# Mutating a minibinder against an HTH domain-containing protein

The target was an HTH domain-containing protein from Actinomycetota.

Target sequence: MEFKTVGRDRLARELLKSGPITASDLADCLGISAVAVRKHLDDMETKSLVESHEIAPFGPAKPKGRGRPARVYSLTSQGRDFFENQYQALAQDAVSFMASTYGNKVVKEFAMSRANEMLKKYGSKINQKQSVQEKVEVLSNSLSKDGFAATTEKGSGPTNTIQLCQHNCPIAHVAEKHPEFCDAELEAFNELLGVNVTRISTIANGGNICTSLVSTLSKNAVSSAQQHKEKK

Starting binder: MSQILKQARKVVKDNAPRYSDDDLKAADKELDFMEKHINDAKALERRMKRLMKEADPSNEAIDIVYVMMEQAVKAQQ

Predicted complex (target, then binder):
Amino acid sequence: MEFKTVGRDRLARELLKSGPITASDLADCLGISAVAVRKHLDDMETKSLVESHEIAPFGPAKPKGRGRPARVYSLTSQGRDFFENQYQALAQDAVSFMASTYGNKVVKEFAMSRANEMLKKYGSKINQKQSVQEKVEVLSNSLSKDGFAATTEKGSGPTNTIQLCQHNCPIAHVAEKHPEFCDAELEAFNELLGVNVTRISTIANGGNICTSLVSTLSKNAVSSAQQHKEKK
Amino acid sequence: MSQILKQARKVVKDNAPRYSDDDLKAADKELDFMEKHINDAKALERRMKRLMKEADPSNEAIDIVYVMMEQAVKAQQ
Repeated sequence: MEFKTVGRDRLARELLKSGPITASDLADCLGISAVAVRKHLDDMETKSLVESHEIAPFGPAKPKGRGRPARVYSLTSQGRDFFENQYQALAQDAVSFMASTYGNKVVKEFAMSRANEMLKKYGSKINQKQSVQEKVEVLSNSLSKDGFAATTEKGSGPTNTIQLCQHNCPIAHVAEKHPEFCDAELEAFNELLGVNVTRISTIANGGNICTSLVSTLSKNAVSSAQQHKEKK
Repeated sequence: MSQILKQARKVVKDNAPRYSDDDLKAADKELDFMEKHINDAKALERRMKRLMKEADPSNEAIDIVYVMMEQAVKAQQ
């Protein structure tokens, strides 16, 4: 029994090499059943990673007898990017260059620039909502469209803080070495939601999930310690 | 396991300026309980249930420790 990710990688590499190709020929190349290949291709096509079209049966390899038009599959541009991801290595190199050449202040400025783009991208939909719960749900959906696979859980703990969970981090390879990115993201969450957001764990720091607690209390709630600190 | 506890103490420390001294004392008490029982999932679960009933509902520092206890319980499955 093979892992789905490993099987899809083999299928995608063969599509890159041999596409456009029929599901039957692809199954022959991979040494697996045509049923399994069609299931993977249908799933990938639903996700826009693969596209298909019909070719007349009289191509270079003539079909025997009366055949139906053959359906051939190939990777989309999105599919090529998904399976041949050299951009991660380039991004890591670029940030390492920034850090080594210009210092961590430049890395922080870049991380904040990315967080500001998040504010612009997500802000209008979030601001249409009135409650923190609704805002977190919109934020979760927006993050999921950007590859974070985010979910929310209500009523976590005695004060009913909301858990915002990100099951994937598209930039984990950069954030592992440069905490400025997770820090800037958290600042963006605080700004978008208008309440305190506490980061519990991140994928970048070895967690399985990025977990953030979203306050259901006022962002400006002042603790006794903060009240004394702020009085002068 | 000790890494979960270490992370829990770090999160409370890093966010300490947001909380009153009384809120932090309550959270530290629960961190001490978590340390003593880090490998006892049933003890942690009983404490979590007690916190849901008895903790100050305005003390969000407790939610940090509660969620970290939950993670410690899951790590023992």

All structures and effects on binding described here were computed, not measured.

## R18->F/Y66->R

Within the binder, R18->F/Y66->R decreased predicted affinity for the target. R18, in helix 1, had hydrogen-bonded to target T198 and lain against N196, whereas F18 found no lasting partner. In helix 4, Y66 had covered target G157 and P158, but R66 retained only G157, and binder I62 and D63 also loosened their hold on that loop. Either mutation could have been responsible.

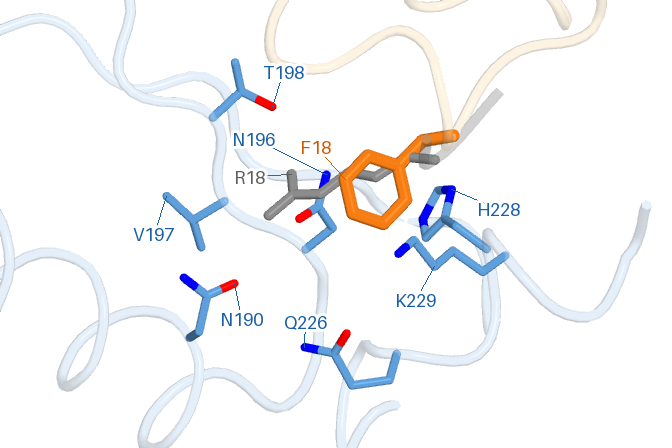
R18->F near target N196 and T198, with the old side chain gray, the new one orange and target residues blue. These views use one predicted model apiece and draw its polar contacts as dashes; only those that persist from model to model count as bonds in the text.

## Q7->R/N59->E

Q7->R/N59->E likely made the binder much looser than the starting design. Q7, in helix 1, had hydrogen-bonded to the backbone of target I200, while loop residue N59 only grazed target T159. The variant could not be placed reliably on the target, leaving the role of each new charge unknown.

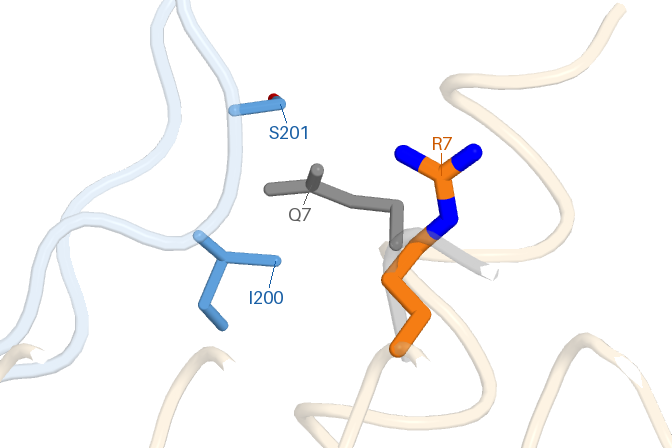
Q7->R beside target I200 and S201.

## R18->L/Y66->E

With R18->L/Y66->E in the binder, predicted affinity fell sharply, and no convincing binding mode emerged. Leucine could not supply arginine's hydrogen bond to target T198, and glutamate was a poor chemical substitute for a ring lying on target G157 and P158. Both were plausible contributors.

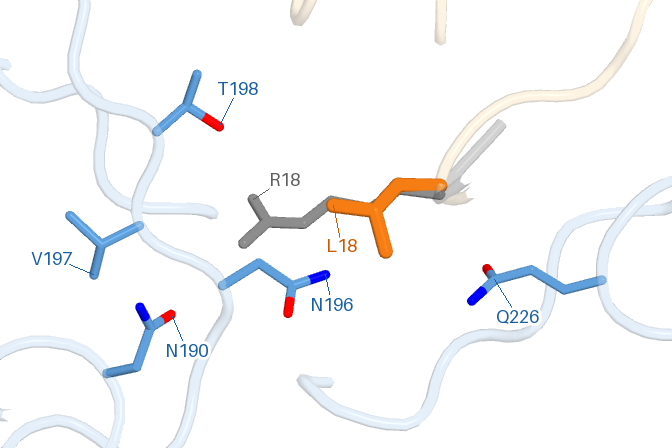
R18->L near target N196 and T198, with the variant laid onto the earlier design's pose.

## D63->A

Carrying D63->A, the binder formed a modelled interaction that roughly matched the starting design's. D63, in helix 4, had hydrogen-bonded to both side chain and backbone of target T159 and T161, whereas alanine merely touched T159. Binder P57 gained a backbone hydrogen bond with target N160 and I62 reached T159, perhaps compensating. The aspartate's network appeared dispensable, but the working design kept D63.

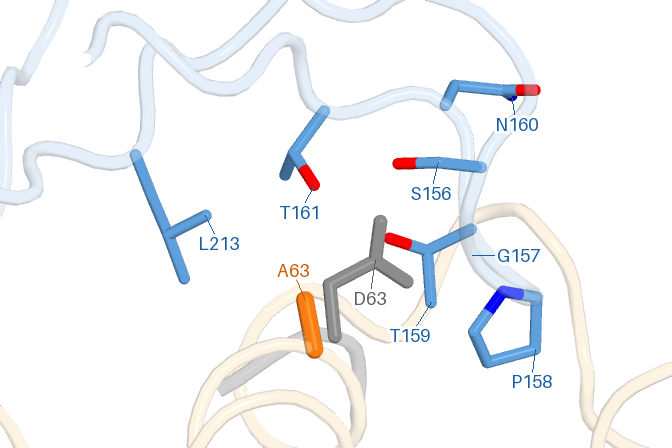
D63->A beside target G157, T159 and T161.

## R18->L/A55->L

In terms of binding, R18->L/A55->L presumably made the binder inferior to the working design. L18 still rested on target N196 but offered no hydrogen bond to T198. In the binder's loop, A55 had sat against target P158, and the larger leucine lost that contact, so added hydrophobic bulk brought no new packing at either site.

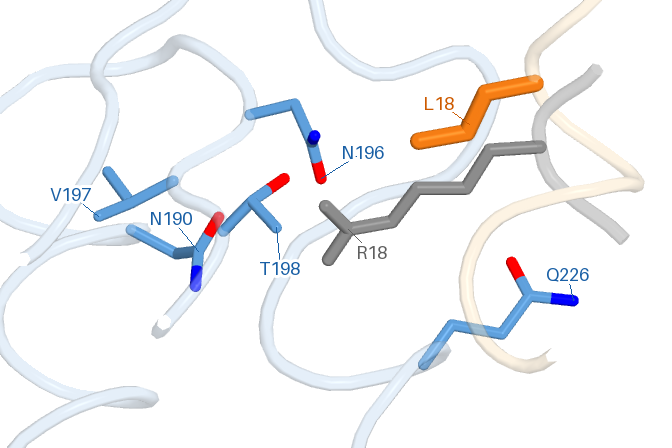
R18->L near target N196 and T198.

## D63->Y

The D63->Y mutation greatly decreased the binder's predicted affinity, leaving no dependable model of the complex. Since alanine had been tolerated, losing the aspartate's hydrogen bonds was an unlikely explanation. More probably, tyrosine was too large for the space against target G157, T159 and T161.

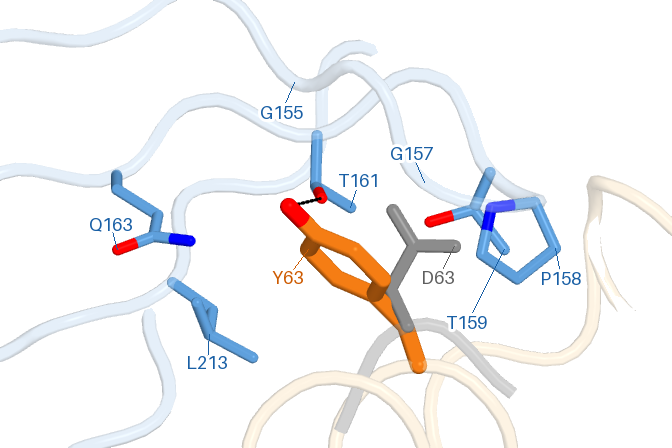
D63->Y among target G157, T159 and T161.

## P57->A/I64->L

P57->A/I64->L likely made the binder looser than the working design. Position 57 remained at the fringe of target P158 and T159. In helix 4, L64 preserved isoleucine's packing on target T198 and I200 and added L213. These contacts did not explain the decline, although removing proline may have made the binder's loop more flexible.

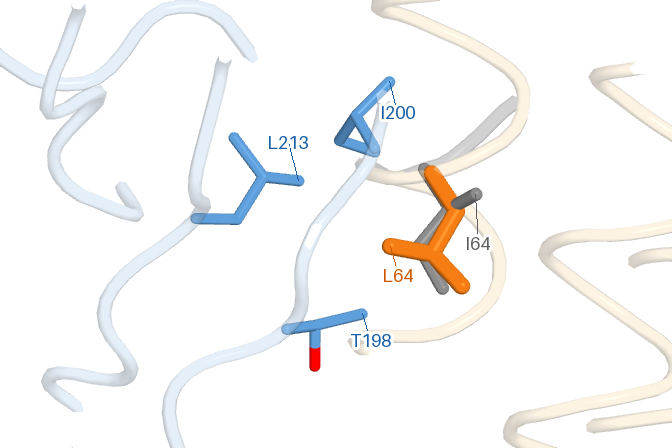
I64->L facing target T198, I200 and L213.

## S58->N/Q71->R

When S58->N/Q71->R went into the binder, predicted affinity rose, and this variant became the working design. Loop position 58 stayed peripheral. Q71, in helix 4, had only brushed the target, whereas the longer arginine hydrogen-bonded to target S201 and T211. Binder N15, R18 and E70 also gained contacts with target T198, N190 and S156, respectively. Arginine's reach toward two hydroxyl groups offered an attractive explanation, but neither mutation was tested alone.

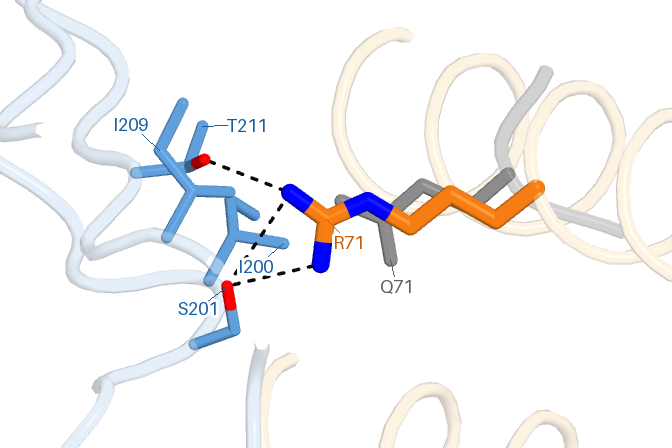
Q71->R beside target S201 and T211.

## P57->A/V67->I

With P57->A/V67->I, the binder's computed interaction was far weaker than the working design's. A57 remained marginal, and I67, in helix 4, leaned on target L213 as valine had. However, binder E60 lost its packing on target T159 and T161, and I64 lost I200. The extra carbon may have shifted the helix, though both variants containing P57->A had now fared worse.

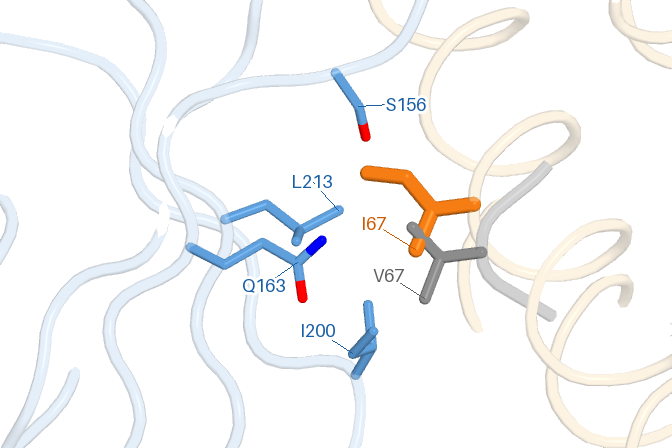
V67->I near target Q163, I200 and L213.

## P17->Q/E60->A

P17->Q/E60->A presumably left the binder inferior to the working design at binding the target. P17, in helix 1, had only a glancing contact to lose. E60, in helix 4, had lain against target T159, T161 and S215 and hydrogen-bonded to S215. Alanine gave up nearly all of this, and binder D63 lost its bond to T161, making the truncation the likelier cause.

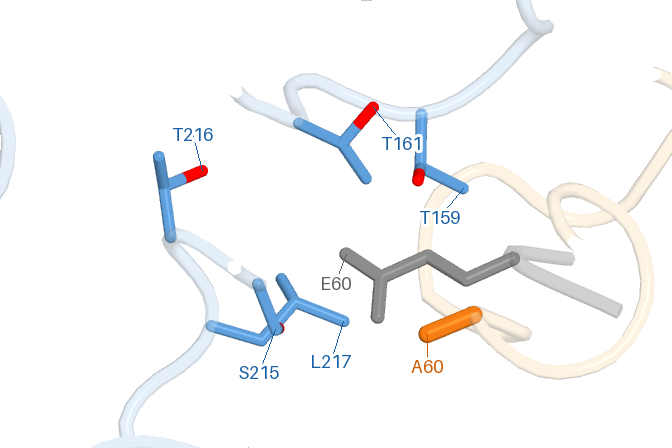
E60->A near target T159, T161 and S215.

## Y19->Q/E60->K

Within the binder, Y19->Q/E60->K decreased predicted affinity drastically, and no reliable placement was found. Loop residue Y19 had scarcely reached target T198 and Q226. Lysine at 60 reversed the charge and could not accept a hydrogen bond from target S215, which may have been decisive, although losing Y19 might also have disturbed the binder's fold.

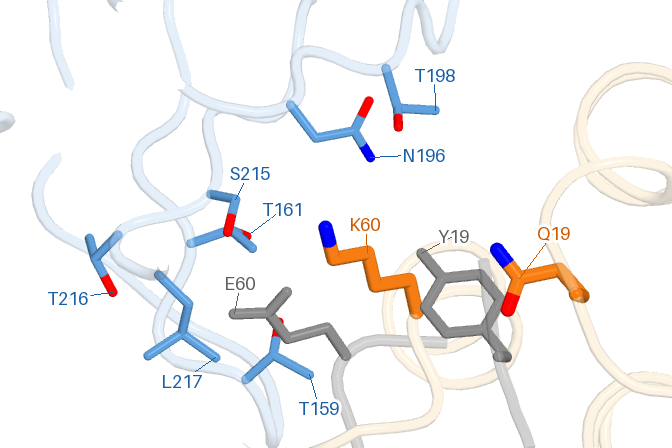
E60->K and Y19->Q with target T159, T161, T198 and S215.

## R18->F

R18->F likely made the binder tighter than the working design, and was carried forward. R18 had by now been hydrogen-bonding to target N190, V197 and Q226, and phenylalanine kept only the packing on N196. Elsewhere, binder N15 gained a hydrogen bond to target T198, while D23 formed a salt bridge and N58 a backbone hydrogen bond with target K219.

The ring may have let its neighbours settle more favorably. Its earlier decline alongside Y66->R therefore cast suspicion on that partner, though the background had also changed.

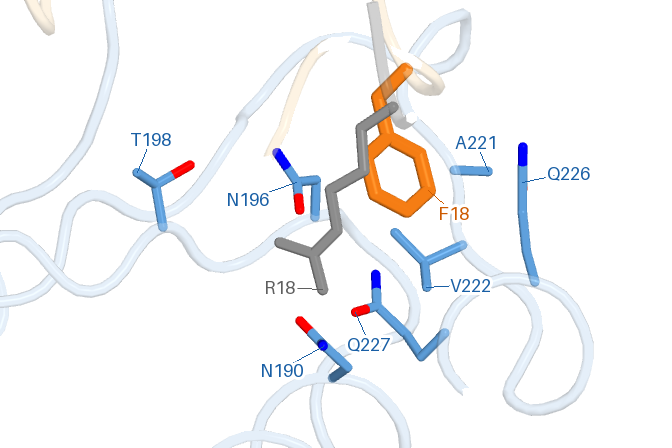
R18->F near target N190, N196 and T198.

## E60->D

When E60->D was introduced, the binder's predicted affinity fell. Aspartate kept the charge and the hydrogen bonds to target S215 and N220, but lost the packing on S215 and the bond to the backbone of T216. With a single methylene removed, this variant suggested that glutamate's reach mattered and charge alone was insufficient.

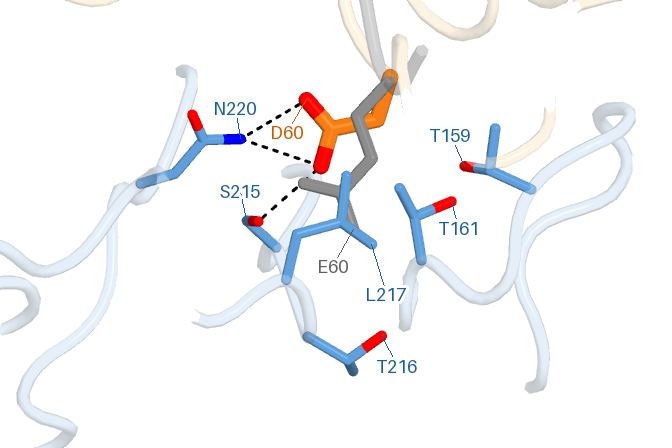
E60->D beside target S215, T216 and N220.

## N15->D/I64->L

Carrying N15->D/I64->L, the binder formed a much weaker predicted interaction than the working design. D15, in helix 1, still hydrogen-bonded to target N196 and T198 but no longer packed against T198, while L64 touched T198 just as isoleucine had. Farther away, binder D23 and N58 released target K219, and E60 lost N220. The modest local changes did not account for so large a drop.

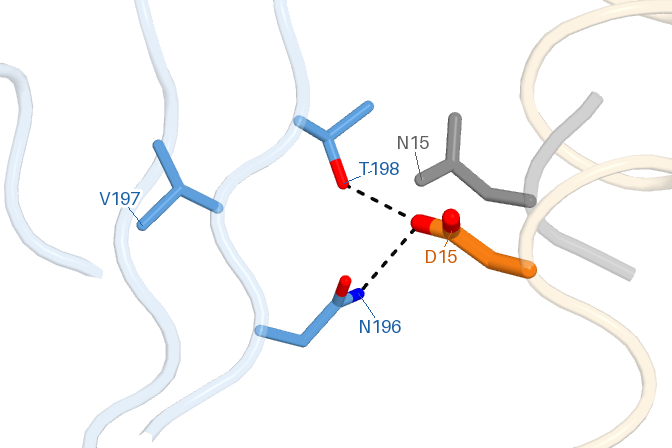
N15->D beside target N196 and T198.

## Q7->H/M52->H

For binding the target, Q7->H/M52->H presumably made the binder superior to the working design, which it replaced. H7 preserved the hydrogen bond to the backbone of target I200. In helix 3, H52 kept methionine's packing on target G157 and P158 and added a hydrogen bond to the backbone of S156. Binder V67 gained target I200, although the K219 contacts disappeared. A ring able both to pack and to hydrogen-bond plausibly suited this loop, but the gain belonged to the pair.

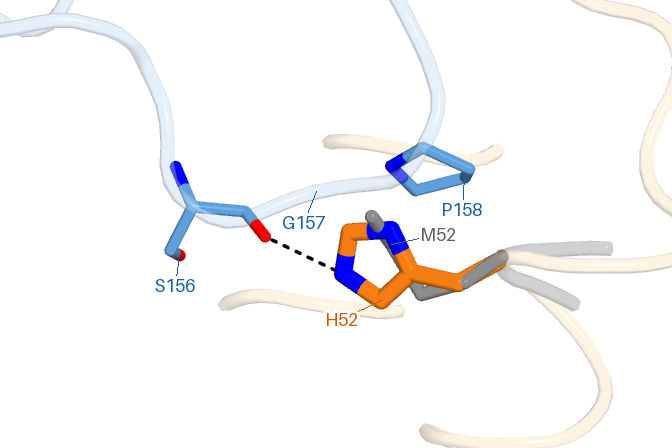
M52->H against target S156, G157 and P158.

## The resulting design

The best design carried Q7->H/R18->F/M52->H/S58->N/Q71->R. It was confidently placed on the target and predicted to bind far better than the starting design.

Final binder: MSQILKHARKVVKDNAPFYSDDDLKAADKELDFMEKHINDAKALERRMKRLHKEADPNNEAIDIVYVMMERAVKAQQ

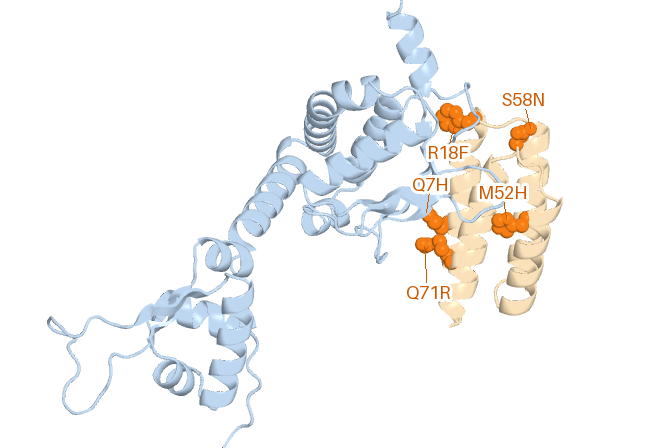
The final complex, with the target pale blue, the binder pale orange and side chains differing from the start as orange spheres.

## What the target wants from a binder

Helix 4 carried most of the modelled interface. At the target's S156–T161 loop, the predictions favored close packing from binder H52, A55, I62 and Y66, with H52 and E70 hydrogen-bonding to target S156. Position 63 needed to be small, with aspartate and alanine comparable. At position 60 they favored glutamate, long enough to reach target S215 and the backbone of T216.

On the target's strands, the favored designs set hydrophobic I64, V67 and M68 against target T198, I200 and L213. Helix 1 supplied hydrogen bonds from H7 to the backbone of target I200 and from neutral N15 to target N196 and T198, together with an aromatic F18 against N196 and A221. R71 arrived with a gain, but its bonds were not among the final model's steady contacts.

The predictions argued most directly against a bulky ring at 63 and a shortened acid at 60. Replacing P57 or Y66, putting alanine or lysine at 60, and even conservative swaps at 64 and 67 were also disfavored, though only ever in paired mutations. They did not simply favor more hydrogen bonds: D63->A shed several at no evident cost, and R18->F gave up its own and improved predicted binding.